Client: The target is a DUF3455 domain-containing protein from Granulicella. What is its site like?

Consultant: It consists mostly of strands, with adjoining loops and a little helix. Every structure and outcome here is a computational prediction rather than a measurement.

Client: Here is the target: MRISTYTALGLFVAMSTVVPAQSVEAPAGQHLVLTAEGRGVQIYRCDVKADVAAWTFVAPEAGLYVQEEKIGTHGAGPVWMHHDGSTVHGKLVQSLTAPVAGAIPWLLLKASETTGKGAFTPVAYIRRTDTKGGQADPAACDKEHAGTVSRVPYTATYSFYSATAK

And here is the starting 64-residue minibinder: QEDDDKIIEELFQQLRELFEKLGADEFLLEEYMNQIRAAKKKDPEKAIKIARIYIENLRKKLKQ

The two are predicted to dock like this:
Amino acid sequence: MRISTYTALGLFVAMSTVVPAQSVEAPAGQHLVLTAEGRGVQIYRCDVKADVAAWTFVAPEAGLYVQEEKIGTHGAGPVWMHHDGSTVHGKLVQSLTAPVAGAIPWLLLKASETTGKGAFTPVAYIRRTDTKGGQADPAACDKEHAGTVSRVPYTATYSFYSATAK
Amino acid sequence: QEDDDKIIEELFQQLRELFEKLGADEFLLEEYMNQIRAAKKKDPEKAIKIARIYIENLRKKLKQ
Repeated sequence: MRISTYTALGLFVAMSTVVPAQSVEAPAGQHLVLTAEGRGVQIYRCDVKADVAAWTFVAPEAGLYVQEEKIGTHGAGPVWMHHDGSTVHGKLVQSLTAPVAGAIPWLLLKASETTGKGAFTPVAYIRRTDTKGGQADPAACDKEHAGTVSRVPYTATYSFYSATAK
Repeated sequence: QEDDDKIIEELFQQLRELFEKLGADEFLLEEYMNQIRAAKKKDPEKAIKIARIYIENLRKKLKQ
């Protein structure tokens, strides 16, 4: 009988935990219930300390649009507020560098709280994708501009998901 | 460049720890880190200075 090769060793090497593919996809079983365009600003403050200046992120401030109809707002929290009175708060799950240079990242968020009765009440996940703009210009913050607030335009697609099909 | 990358990753770890201690929103942390990454593409030394400012400000808040 020839050789019995015991390649058993090869390798637990495959045991390295694969870093999850950096993905901002909604989890399996989630159903899209609303897509809106975010149009607004990322707000920064120029902070100067020990002769070093930096933009400090403060908050987003955006309208949410379905086609050209404003259906809500987005702000600090982060929170999304629908004109029907429903709200959803998100907690970051995953971030992905945007393909457009200078754009804020694509995000997946899990709903941490919903309030009211309406479009956002059943929301379990939110995606921010297709981002453009929103980066503050580092050259505009120096010690002569301490305390300056910059409102940097951005657009994004916000997609809202629910575990329950409609 | 590789040394700057390593320093920046260490500063990101410090930022995460400070946000955790403050109970601060990780959405805000991601936006801070994004600003540092954007600065790094142009000027890694400035990105390090920016990150240290954020850390210093958060440490001051933690002591209040």

Each step builds on the best design so far, the reference. Binder K49, in helix 3, rests against target V52. Would you expect K49R to destabilise the complex?

Consultant: Yes, it is likely destabilised. No reliable binding pose emerges, although the charge is kept. The contacts don't explain why.

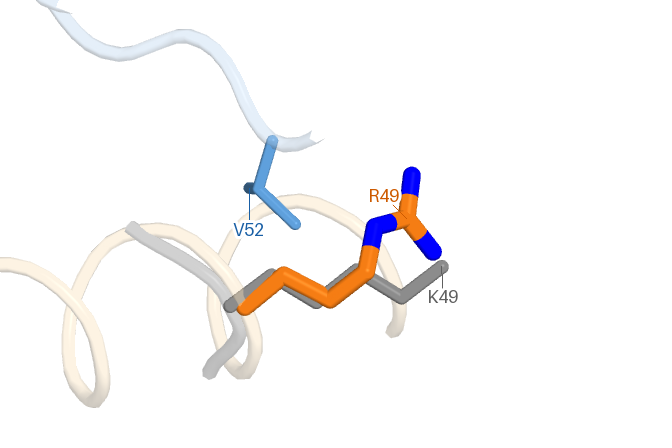
K49R beside target V52, with the old side chain gray, the new one orange and target residues blue. Only one of the repeated predictions is pictured each time, with dashes for its possible hydrogen bonds; the text counts only contacts that most of the models share.

Client: In helix 2, binder E30 touches target L92 and hydrogen-bonds to S95. Binder E31 hydrogen-bonds to target Q42, touches F57 and pairs with R128, while binder Q35 meets target Y44. Is combining E30R, E31M, Q35S and K49E likely to gain or lose affinity?

Consultant: Likely to lose it, and the pose becomes uncertain. No single substitution can take the blame.

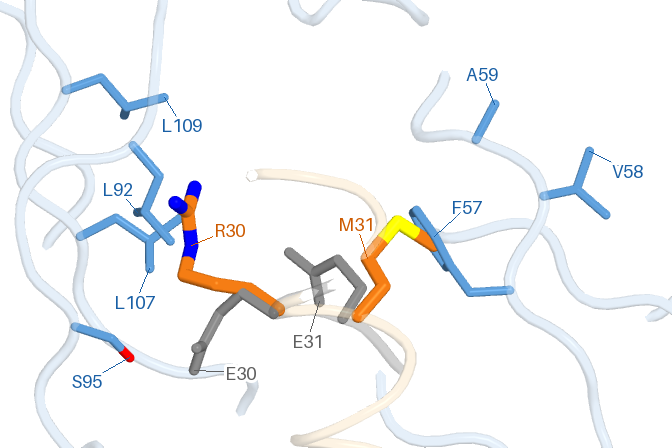
E31M and E30R overlaid on the earlier pose, near target F57, L92 and S95.

Client: Binder L28, in helix 2, leans on target F57. Good or bad for binding: L28F?

Consultant: Neither, as predicted, so leucine stays. Phenylalanine meets the same target ring, and its extra bulk seems to add nothing.

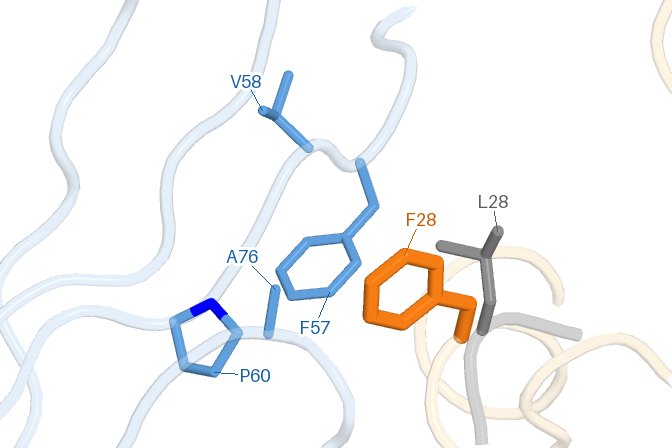
L28F near target F57 and P60.

Client: Binder N34, in helix 2, touches target P105 and hydrogen-bonds to Q135. How does N34R fare against the reference?

Consultant: It is predicted to fare worse, with no dependable placement. Long, charged arginine may not fit where a small amide does.

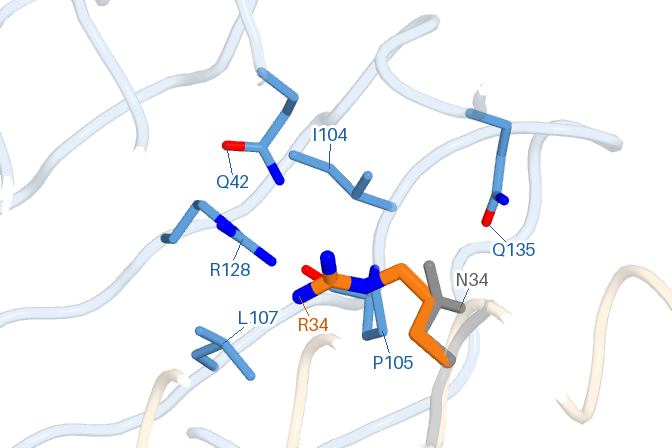
N34R overlaid on the earlier pose, near target P105, R128 and Q135.

Client: Binder F27, in helix 2, nestles against target P60, P78 and L107. Is F27Q a tighter or looser binder?

Consultant: Looser, by prediction, and without a clear pose. That nonpolar patch probably suits a ring better than a polar amide.

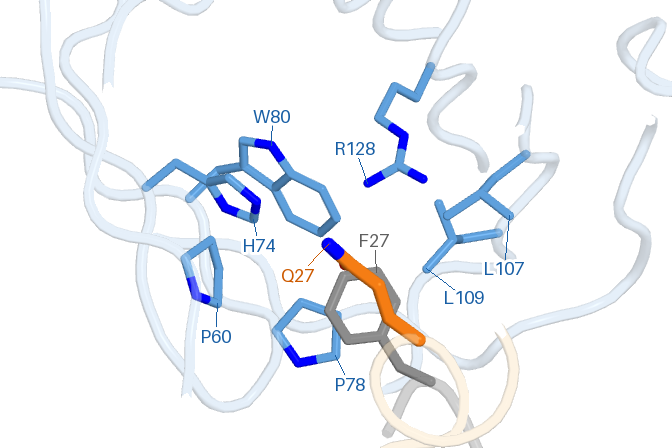
F27Q among target P60, P78 and L107.

Client: Binder E56, in helix 3, touches the target's K49. Would you expect E56D to destabilise the complex?

Consultant: No, stability likely stays the same, and the reference stands. Aspartate makes no lasting target contact, suggesting the original one matters little.

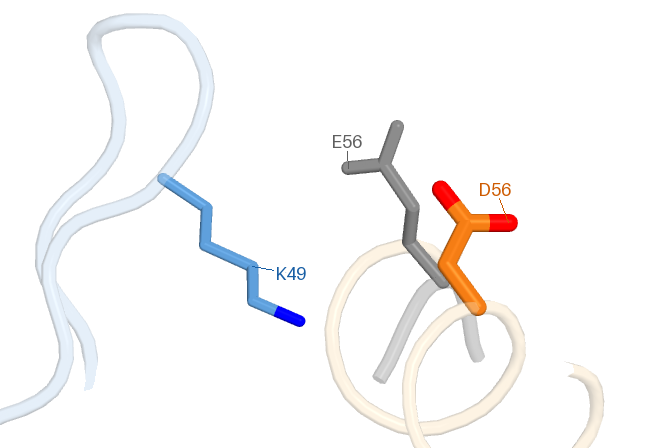
E56D near target K49.

Client: At that same position beside target K49, is E56K likely to gain or lose affinity?

Consultant: Likely to lose it. The binder has no convincing placement, perhaps because the two lysines repel.

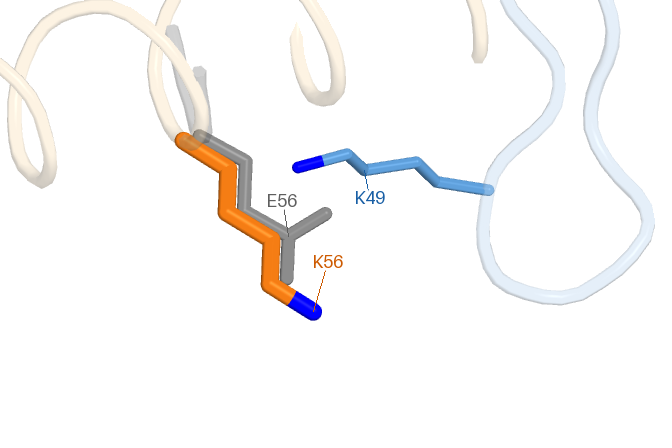
E56K near target K49.

Client: Back to the binder's K49, against target V52. Good or bad for binding: K49Y?

Consultant: Bad, in the prediction, with the pose unresolved. Tyrosine and arginine are both bulkier than lysine, but crowding is only a guess.

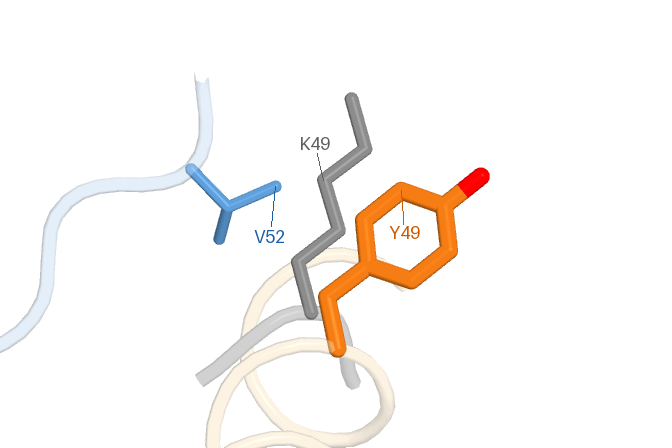
Binder K49Y beside target V52.

Client: Binder E30 lies against target L92 and S95, hydrogen-bonding to the serine. How does E30V fare?

Consultant: It is expected to fare worse, and no trustworthy pose appears. A wholly nonpolar side chain may be a poor neighbour for the serine hydroxyl.

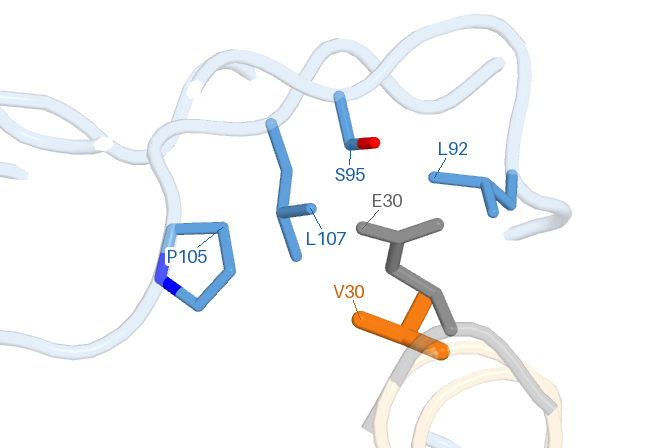
E30V near target L92 and S95.

Client: Binder F27 still sits on target P60, P78 and L107. Is F27Y tighter or looser?

Consultant: Tighter, as modelled, so it becomes the reference. Tyrosine touches target P78 and L107 but not P60, and binder K49 leaves target V52. The ring probably preserves the packing, though the contacts don't explain the gain.

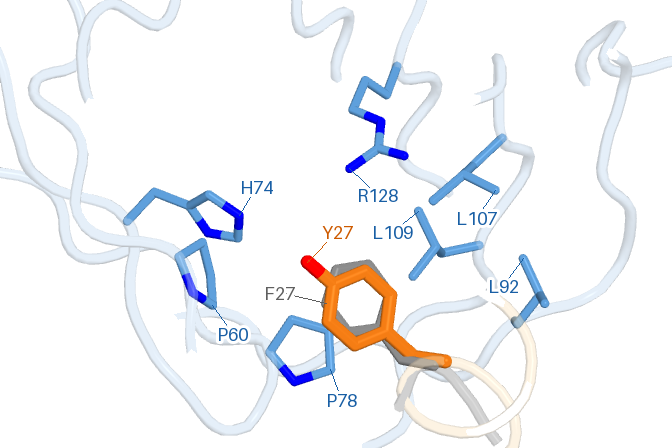
F27Y among target P60, P78 and L107.

Client: Binder E31 hydrogen-bonds to target Q42, touches F57 and forms a salt bridge with R128. Would you expect E31D to destabilise the complex?

Consultant: Yes, likely by a lot, leaving no reliable pose. Aspartate is a carbon shorter and may strand its charge in the interface, out of reach of those partners.

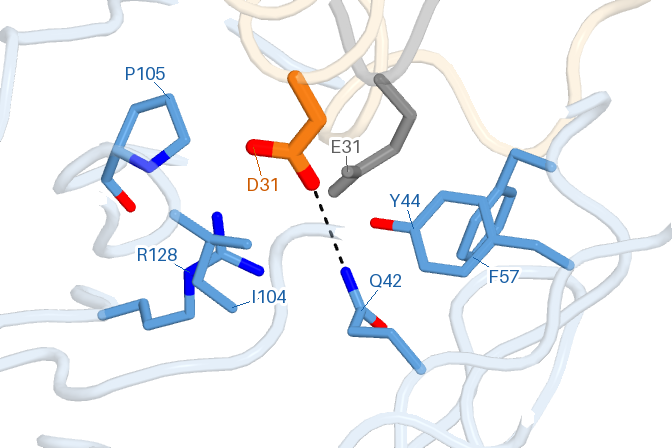
E31D near target Q42, F57 and R128.

Client: Binder K60, in helix 3, sits close to the target's K49. Is K60E likely to gain or lose affinity?

Consultant: Likely to gain a great deal, and it joins F27Y in the reference. The glutamate forms a salt bridge with target K49, while binder K49 regains target V52. Turning repulsion into attraction is the probable reason.

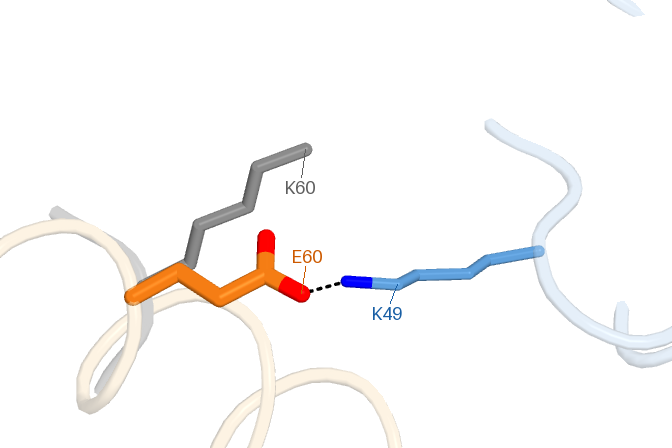
K60E near target K49.

Client: Binder Y32, in helix 2, touches target T56 and F57 in the starting design but has no persistent contact in the reference. Good or bad for binding: Y32Q?

Consultant: Good, by prediction, and it is carried forward. Glutamine hydrogen-bonds to the backbone of target W55 and F57. An amide can both donate and accept hydrogen bonds, which probably suits this strand.

Elsewhere, binder E31 regains its salt bridge with target R128, and binder Q35 touches target A136 and bonds to its backbone. Hydrogen bonds from binder N34 to target Q135 and from binder K46 to the target P138 backbone disappear, as does binder Y54's contact with target A54.

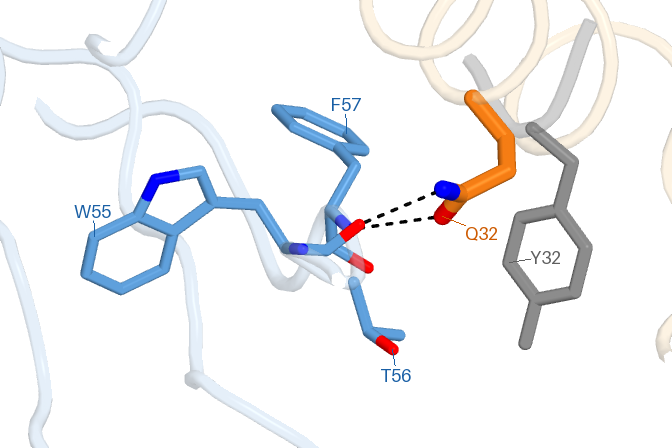
Y32Q beside target W55, T56 and F57.

Client: Binder Q35 now touches target Y44 and A136, hydrogen-bonding to the tyrosine and the alanine's backbone. Is Q35E tighter or looser?

Consultant: Neither; predicted affinity about matches the reference, so glutamine stays. Glutamate keeps those interactions and also touches target Q135, apparently without net benefit.

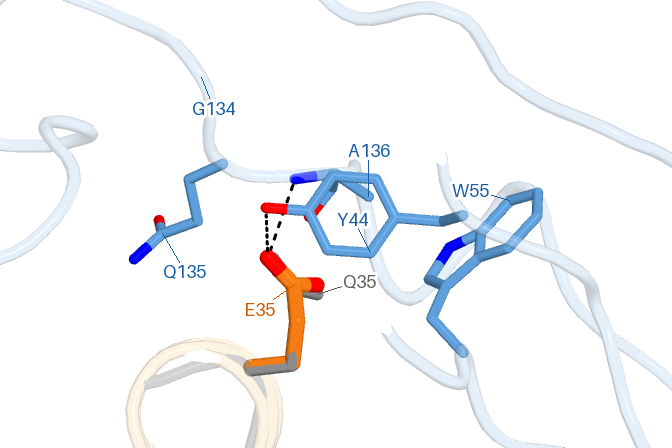
Q35E near target Y44, Q135 and A136.

Client: Binder E30 still touches target L92 and hydrogen-bonds to S95. Would you expect E30T to destabilise the complex?

Consultant: No, stability likely holds, and the reference is unchanged. Threonine keeps only target L92, while binder K46 picks up target V52. The serine bond thus seems dispensable. Threonine's hydroxyl may explain why it is tolerated and similarly shaped valine isn't, though their references differ.

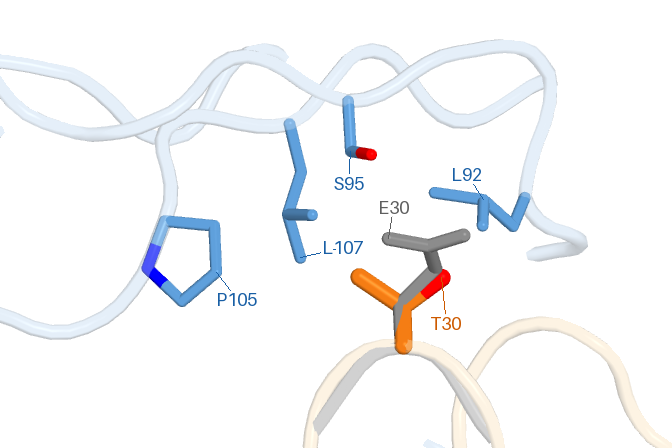
E30T near target L92 and S95.

Client: Binder A24, in a loop, has no regular target partner. Binder E31 engages target Q42, F57 and R128; binder Q35 engages target Y44 and A136; and binder I53, in helix 3, touches target K49, A50 and V52. Is combining A24M, E31G, Q35T and I53A likely to gain or lose affinity?

Consultant: Likely to gain it, and all four are kept. On the binder, M24 still has no regular partner, G31 only grazes target F57, T35 rests on target Y44 and W55, and A53 keeps target V52.

Binder Y27 now reaches target P60, binder N34 recovers its bond to target Q135, and binder K42 forms a salt bridge with target D137, while binder K49 loses target V52. Smaller side chains may let the helices settle differently, and glycine, unlike aspartate, leaves no charge to strand. Still, no substitution can be credited alone.

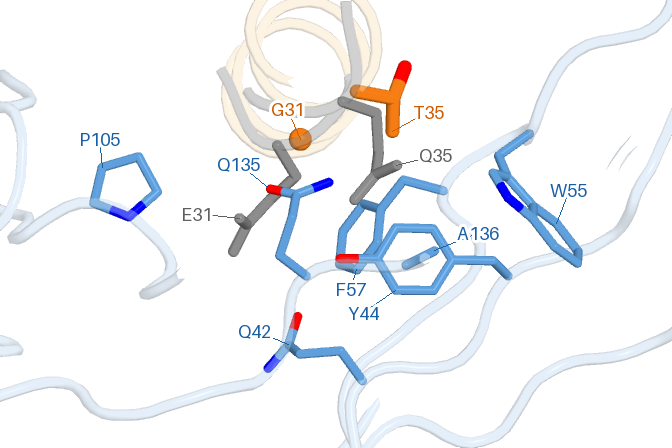
Q35T and E31G near target Q42, Y44, W55 and F57.

Client: Which design is best overall?

Consultant: The one carrying A24M, F27Y, E31G, Y32Q, Q35T, I53A and K60E. It is predicted to bind far better than the start, with a confidently modelled interface. Its sequence is: QEDDDKIIEELFQQLRELFEKLGMDEYLLEGQMNTIRAAKKKDPEKAIKIARAYIENLREKLKQ

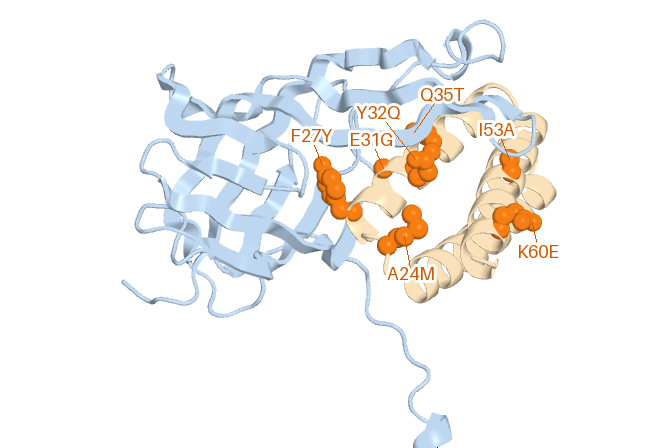
The final complex, with the target pale blue, the binder pale orange and side chains that differ from the start as orange spheres.

Client: So what does this target want from a binder?

Consultant: Along binder helix 2, the predictions favor an aromatic ring at 27, preferably tyrosine, for target P60, P78 and L107, and leucine or phenylalanine at 28 for target F57. They favor glutamine at 32 for the target's strand backbone and asparagine at 34 for target Q135. Binder position 30 accepts glutamate or threonine, and small residues at 31, 35 and 53 do well together, alongside A24M.

On helix 3, binder I50 rests on target A54 and binder Y54 bonds to the target W55 backbone, though neither is varied here. The predictions strongly favor glutamate over lysine at binder 60. Its salt bridge is absent from the final interface, so removing repulsion may be what counts.

They favor avoiding lysine at binder 56 and 60, near target K49, and likewise the binder substitutions F27Q, E30V, N34R, K49R, K49Y and especially E31D.